# Editing a minibinder against Internal virion protein A

The starting design is a 70-residue minibinder that rests its second and third helices against its target, Internal virion protein A. All structures and changes in binding here come from computation, not measurement.

Target sequence: MRLYSEDLTPKGIIELIEQALPEDRREYECLTGNPFESLAGSLMDYLESGAHAEAVRDPEGNLVAVGGLDHLGVCWFVTTARVRSHKGDFCKIIKHRRDVVHTVYGVPCVNIVMMSNDLHVRFLRYLGAEFINPVTINGEEFRTFVIKPRSDDV

Starting binder: SSEEIREQLDMIEELIDSGDESALTDLLLKLIQLGADVANSEDSSELRKRYEKIFRKLIRKILEAHERNR

Folding the sequences together gives this model.
């Protein structure tokens, strides 16, 4: 596996703000009504609360994605253009994180996604997501995604 | 404040219980956004327990609505 993950730090947050894919930036802005740069403060608060988040990097240390999960099954990631060169390895990482939520916490993975963020939706489909309850926010269709635990994933 | 968080949790739970399936994604968004305030609250374990109970109720309602609409 050529990608690695490490705990998210303020340096990784700055890199994410600078390097996130346009669709990921748009998703945040449509969903929240805030400039994308405001995510930096939100992530600092998230880390200070003790929540878990990771930076995914290539072997040269370049940022590929940032993501997090919790015991309620809230799962999220924000990607950079480098994920396009590492889709297979990234899929292995997010599958493992899905499996942690299912096996350790015993709950579905859940969140909300902008359906026009094609790359994000494709990763979620790979993970087994079902997309439900459409809503329009700032001109974009959003849906809840749910990734149910499987009975043979104990 | 803890009082404001509690008022928002009350409102969210009331809306969940109302049975309006068209609002469920909006409620999930509101609840996820409130989570940071709950986690950073000095007032604590009671608010977190209530938040988690409401969150789990919402997820159950979402899954039930999905099954009805298959």
């Amino acid at each position: 596996m050529r990608l690695y993950s490490e705990d998210l730090t303020p340096k990784g947050i700055i890199e994410l703000i600078e390097q996130a894919l346009p669709e990921d930036r748009r998703e945040y802005e449509c969903l929240t009504g805030n400039p994308f740069e405001s995510l930096a403060g939100s992530l600092m608060d998230y880390l200070e609360s003790g929540a878990h988040a990771e930076a995914v990097r290539d072997p040269e240390g370049n940022l590929v994605a940032v993501g997090g999960l919790d015991h309620l099954g809230v799962c999220w990631f924000v990607t950079t253009a480098r994920v396009r060169s590492h889709k297979g390895d990234f899929c292995k990482i997010i599958k493992h994180r899905r499996d942690v939520v299912h096996t350790v916490y015993g709950v579905p993975c859940v969140n909300i996604v902008m359906m026009s963020n094609d790359l994000h939706v494709r990763f979620l489909r790979y993970l087994g997501a079902e997309f439900i309850n459409p809503v329009t926010i700032n001109g974009e269709e959003f849906r809840t995604f749910v990734i149910k635990p499987r009975s043979d994933d104990v | 404040s803890s009082e404001e968080i509690r008022e928002q949790l009350d409102m969210i739970e009331e809306l969940i219980d109302s049975g309006d399936e068209s609002a469920l994604t909006d409620l999930l968004l509101k609840l996820i956004q409130l989570g940071a305030d709950v986690a950073n609250s000095e007032d604590s374990s009671e608010l977190r327990k209530r938040y988690e109970k409401i969150f789990r109720k919402l997820i159950r309602k979402i899954l039930e609505a999905h099954e009805r609409n298959r």

On binder helix 2, T25, L28, L29 and I32 cover a patch that includes target V74, I112 and T144. Helix 3 runs from the target's H71 and L72 loop, past V110, to E130 and K148. Each round edits the best binder so far, called the parent.

Round 1. What comes of I to V at position 32, A to V at 39, E to R at 52 and L to E at 63? Result: a far poorer predicted binder. It has no reliable placement. Shortening I32 against target V74, reversing the charge beside target H71 or replacing L63 against target K148 could each contribute.

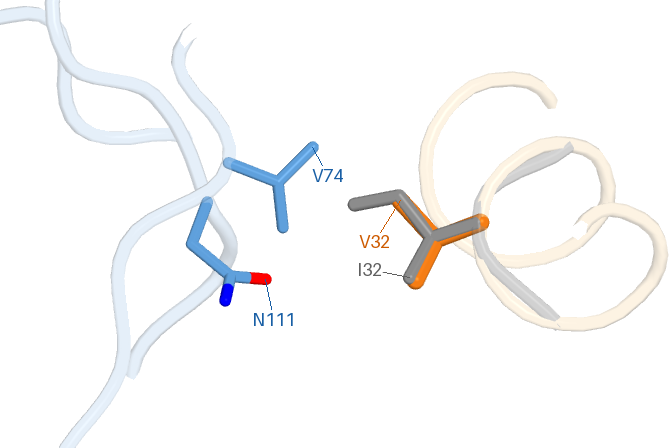
I to V at 32, overlaid on the parent's pose near target V74 and N111, with the old side chain gray, the new orange and the target blue. In every panel, a dashed line is a polar contact in that particular model; the text counts only contacts that most of the models share.

Round 2. What about E to Y at position 52 alone? Result: this is a much poorer predicted binder. The parent's E52 hydrogen-bonds to target H71 and lies against L72. The variant cannot be placed confidently, so a poor fit between the bulky ring and this loop is only an inference.

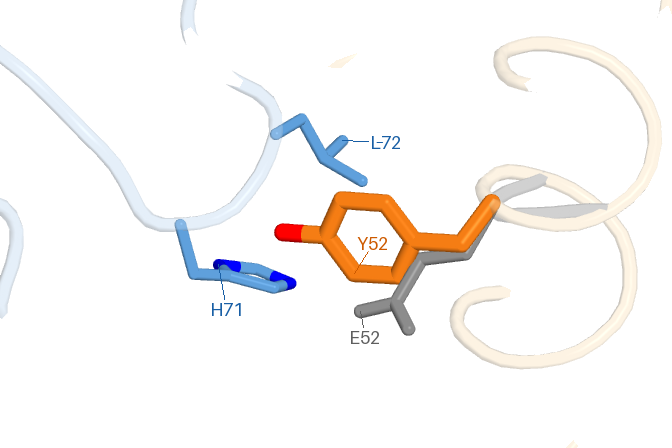
E to Y at 52, overlaid on the parent's pose beside target H71 and L72.

Round 3. How do D to E at position 26, L to A at 28, E to D at 52 and L to F at 63 fare? Result: they make a far poorer predicted binder. Its position is uncertain. Alanine removes most of the side chain that meets target I112 and T144, one possible cause among several.

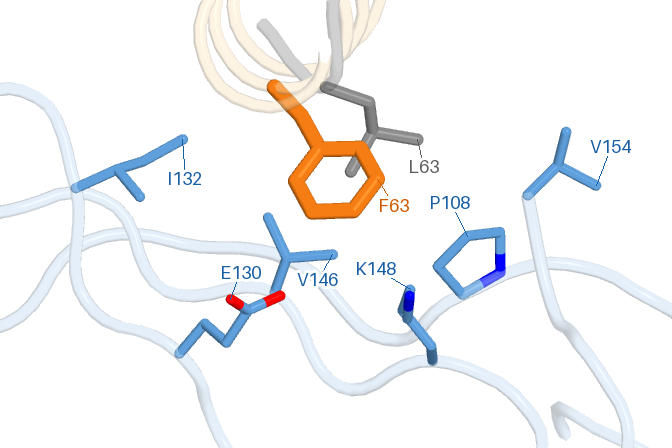
L to F at 63, with target P108, V146 and K148.

Round 4. What follows from L to F at position 29, I to V at 32, E to L at 52 and I to F at 62? Result: a much poorer predicted binder. No dependable pose emerges. All four original residues touch the target, at sites including L31, V74, H71 and T144, so the cause stays unresolved.

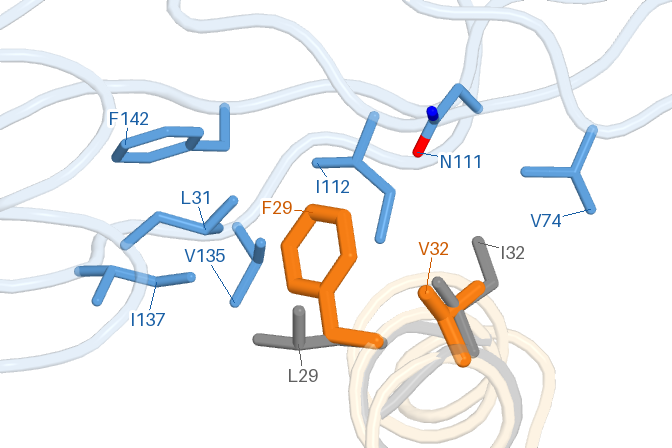
I to V at 32 and L to F at 29, overlaid on the parent's pose near target L31, V74, N111 and I112.

Round 5. And A to H at position 39, E to Q at 52, F to L at 55 and R to H at 70? Result: the variant is a far poorer predicted binder. Its contacts are uncertain, but it gives up the ring spanning target L72, V74 and V110, and the arginine paired with target E130.

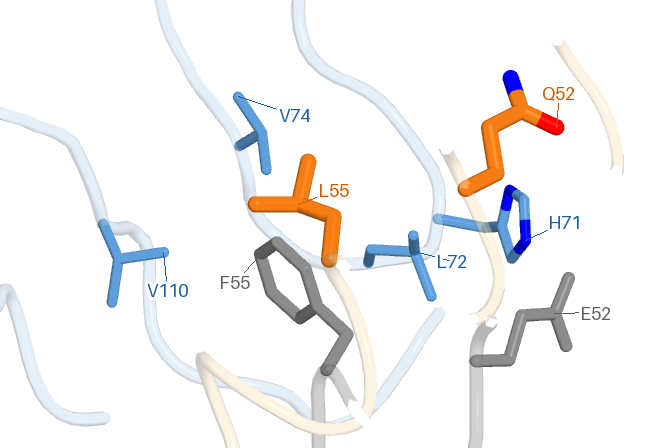
F to L at 55 and E to Q at 52, with target H71, L72, V74 and V110.

Round 6. What happens with Q to R at position 33, A to G at 39, F to S at 55 and E to R at 67? Result: a much poorer predicted binder. There is no trustworthy placement. Serine may leave the greasy target patch under F55 uncovered, and glycine may loosen helix 2.

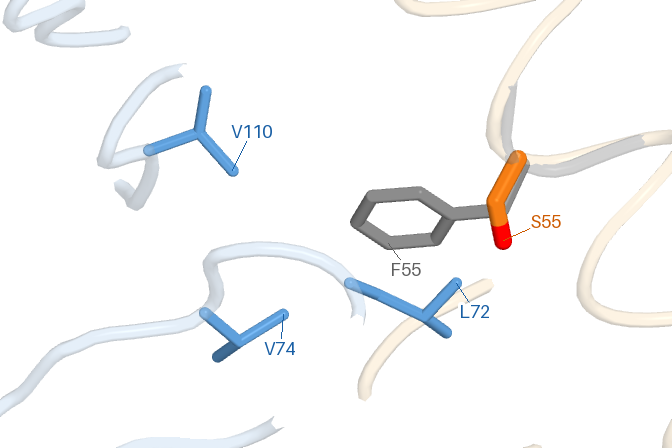
F to S at 55, overlaid on the parent's pose against target L72, V74 and V110.

Round 7. How about D to W at position 26, L to V at 28, I to N at 32 and I to Y at 62? Result: this makes a poorer predicted binder. W26 reaches target V135 and I137, and Y62 trades target T144 for I132 and V146. However, V28 loses target T144, and N32 hydrogen-bonds to target N111 but leaves V74. These losses may outweigh the gains.

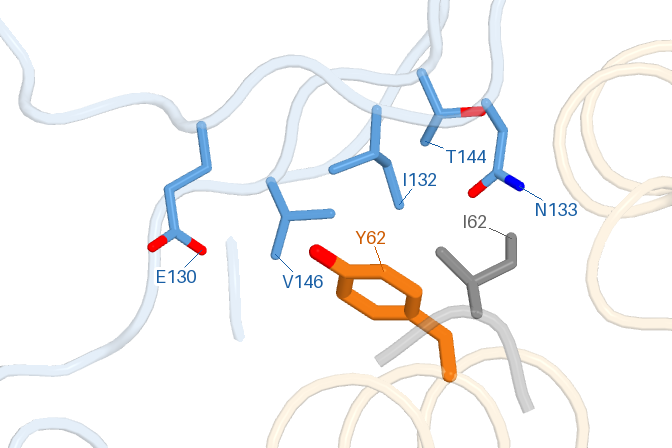
I to Y at 62, with target I132, T144 and V146.

Round 8. What does H to L at position 66, late in helix 3, do? Result: a better predicted binder, which becomes the parent. Leucine gives up histidine's hydrogen bond to target E130, still lies against E130 and I132, and adds V146. Binder L63 also gains target P108. Nonpolar packing seems worth more here than that hydrogen bond.

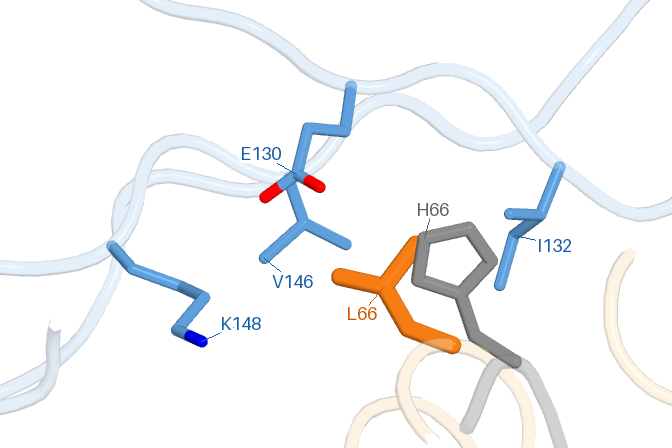
H to L at 66, with target E130, I132, V146 and K148.

Round 9. How does Y to H at position 51 fare? Result: it gives a far poorer predicted binder. Y51 leans on target L72, while the variant has no reliable pose. The smaller, more polar histidine ring probably covers that leucine less well.

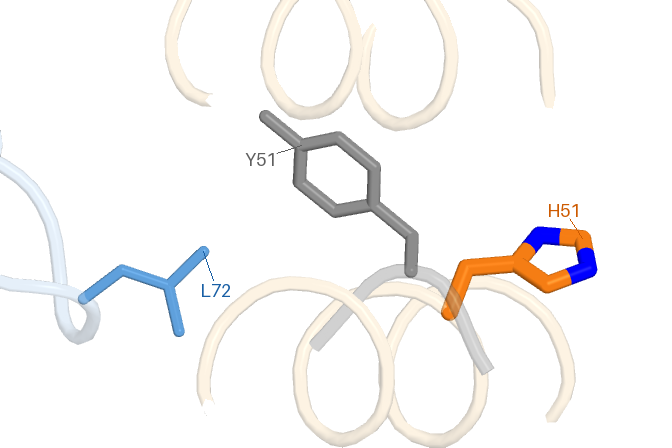
Y to H at 51, overlaid on the parent's pose beside target L72.

Round 10. What about R to Y at position 70, the binder's tail? Result: a poorer predicted binder. R70 forms a salt bridge with target E130, whereas tyrosine finds no lasting contact. Losing the charge pair plausibly costs more than binder L66 gains by now touching target K148.

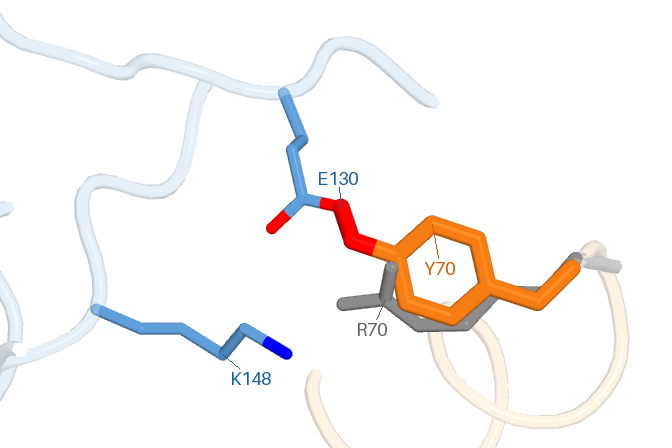
R to Y at 70, with target E130 and K148.

Round 11. What comes of L to F at position 29, N to G at 40, I to L at 59 and L to D at 66? Result: the combination is a poorer predicted binder. F29 adds target T32, and L59 keeps the same partners. D66 pairs with target K148 but loses V146 and sits near the negative E130, a likely penalty. Binder L63 also loses target P108 and K148.

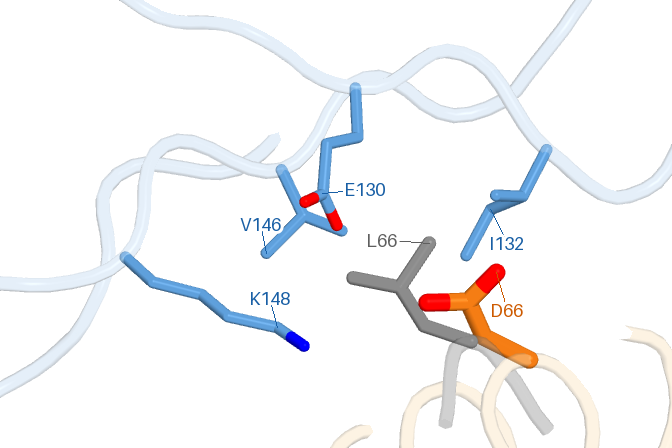
L to D at 66, with target E130, I132, V146 and K148.

Round 12. And L to R at position 29, E to K at 52, L to I at 66 and E to D at 67? Result: a comparable predicted binder, so the parent stays. I66 and D67 preserve their positions' contacts. R29 adds target I137 and a hydrogen bond to the L31 backbone, while K52 keeps target L72 but loses H71. The H71 hydrogen bond appears dispensable in this combination.

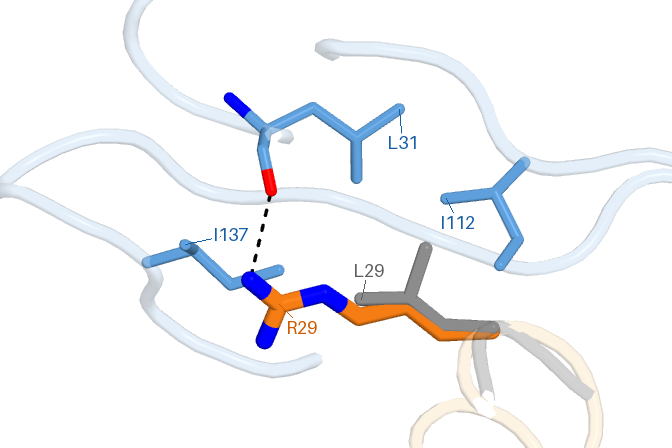
L to R at 29, with target L31, I112 and I137.

Round 13. What does N to Q at position 69 do? Result: neither a better nor a poorer predicted binder. N69 has no persistent partner, and the longer glutamine reaches target I132. That extra contact apparently adds little, and the edit is not kept.

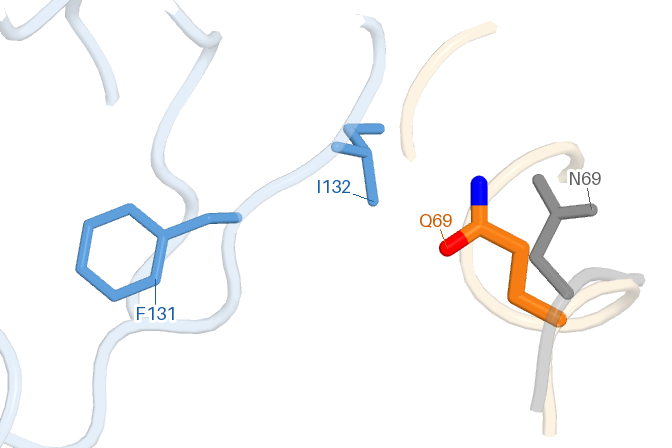
N to Q at 69, with target F131 and I132.

Round 14. How do I to R at position 32, A to E at 39, R to K at 56 and L to F at 63 fare? Result: they give a far poorer predicted binder. F63 adds target V146, and positions 39 and 56 remain marginal. R32 hydrogen-bonds to target N111 but abandons V74, suggesting that charge is ill suited to this spot.

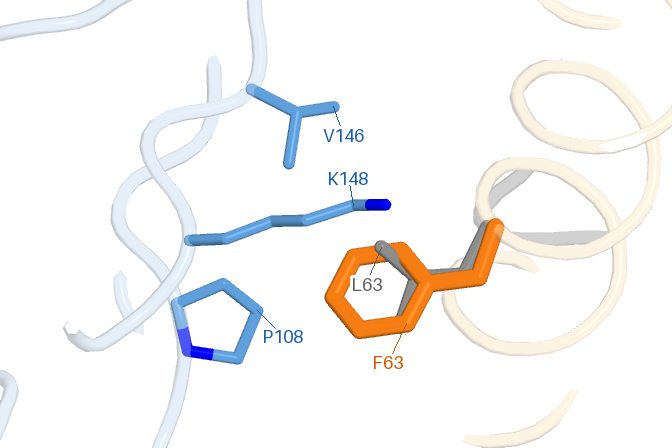
L to F at 63, with target P108, V146 and K148.

Round 15. What follows from Y to I at position 51, E to Y at 52, I to L at 59 and L to R at 66? Result: a much poorer predicted binder. Its placement is unresolved. Two residues facing target L72 change, one repeating the edit from round 2, and a charge replaces the leucine against target I132 and V146. Any of these might matter.

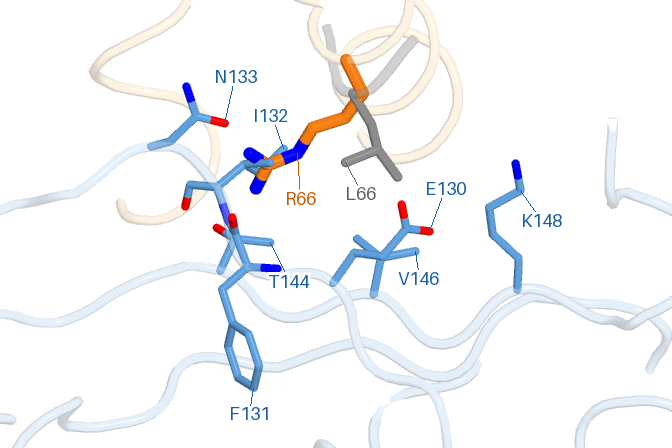
L to R at 66, overlaid on the parent's pose near target E130, I132 and V146.

Round 16. What happens with L to F at position 28, L to T at 66, E to A at 67 and R to M at 70? Result: this is a far poorer predicted binder. Positions 66, 67 and 70 all disengage, losing their packing and the salt bridges to target E130 and K148. F28 trades target I112 for V110, and the binder shifts, losing contacts with target V74 and L72. The released helix end or the larger ring could be responsible.

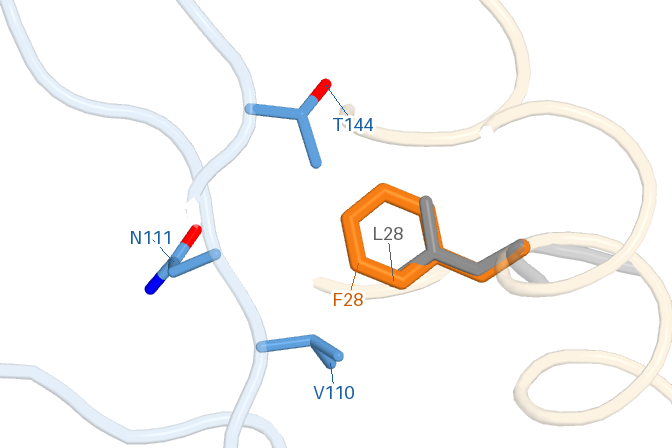
L to F at 28, with the parent overlaid on the new pose near target V110, N111 and T144.

Round 17. How about L to N at position 24, D to I at 26, L to Y at 29 and N to L at 40, all in helix 2? Result: a better predicted binder, and all four edits carry forward. Where D26 and N40 only grazed the surface, I26 settles on target V135 and I137, and L40 on target E48 and S49. Y29 retains target L31 and I112, while N24 eases off target N133. Broader packing is a plausible explanation, though no edit is isolated.

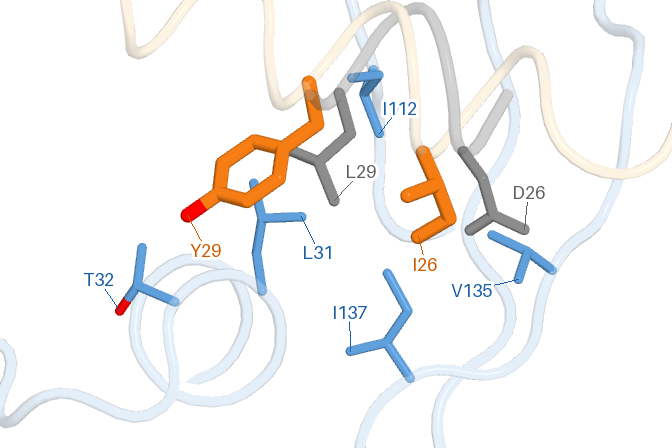
L to Y at 29 and D to I at 26, with target L31, I112, V135 and I137.

Round 18. What comes of Y to A at position 29, I to T at 32, I to P at 62 and L to M at 66? Result: the variant is a much poorer predicted binder. M66 adds target K148, but A29 loses target L31, T32 loses target N111, and both P62 and L28 lose target T144. Proline may also distort helix 3.

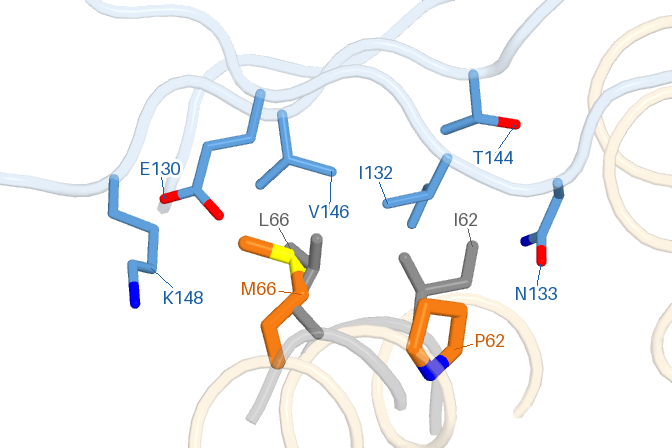
L to M at 66 and I to P at 62, with target I132, T144, V146 and K148.

Round 19. And N to D at position 24, I to V at 62, E to M at 67 and R to E at 70? Result: a similar predicted binder, leaving the parent in place. D24 and V62 only brush the target. M67 loses the salt bridge to target K148, but E70 forms one, perhaps compensating despite its nearness to target E130.

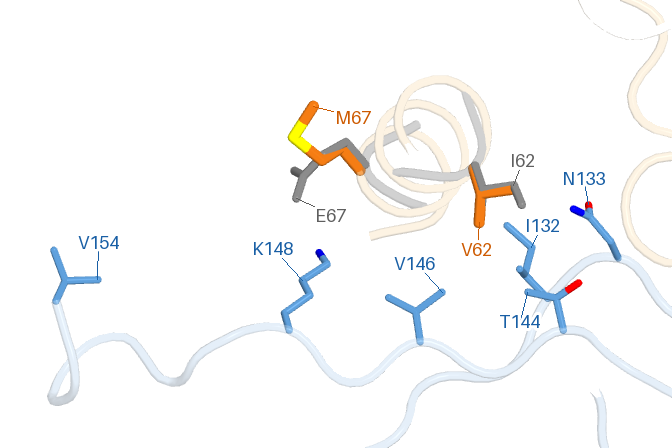
I to V at 62 and E to M at 67, with target I132, T144, V146 and K148.

The best design comes from round 17 and is a far better predicted binder than the start, with a confidently modelled interface. It carries N24, I26, Y29 and L40, along with L66 from round 8.

Final binder: SSEEIREQLDMIEELIDSGDESANTILLYKLIQLGADVALSEDSSELRKRYEKIFRKLIRKILEALERNR

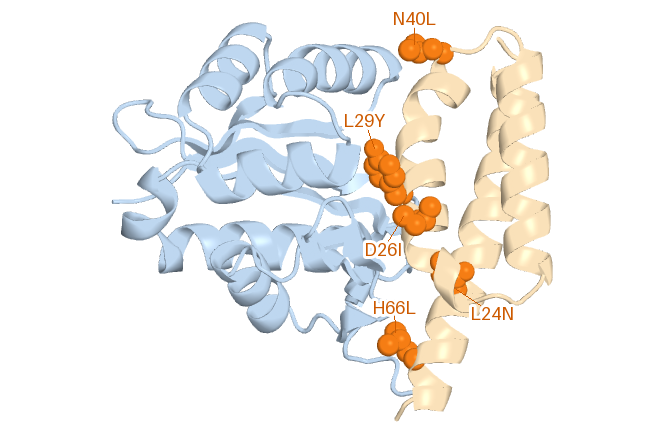
The final complex, with the target pale blue, the binder pale orange and side chains that differ from the start as orange spheres.

The predictions favor a broad, largely nonpolar face: binder L28 and I32 against target I112, T144 and V74, and aromatic Y51 and F55 around target L72. The clearest gain is leucine at 66, against target I132 and V146. Hydrophobic residues at 26 and 40 appear to extend this face, though their support, like that for 28, 32 and 55, comes from grouped edits.

Among polar contacts, the favored design retains T25's hydrogen bonds, never tested by an edit, and E52 beside target H71, although lysine at 52 is tolerated in one combination. The predictions also lean toward a charged binder end that pairs with target E130 or K148. They disfavor histidine at 51 and tyrosine at 52 or 70 and, less certainly, smaller residues at 28 or 55, polar residues at 32 or 66, and proline within helix 3.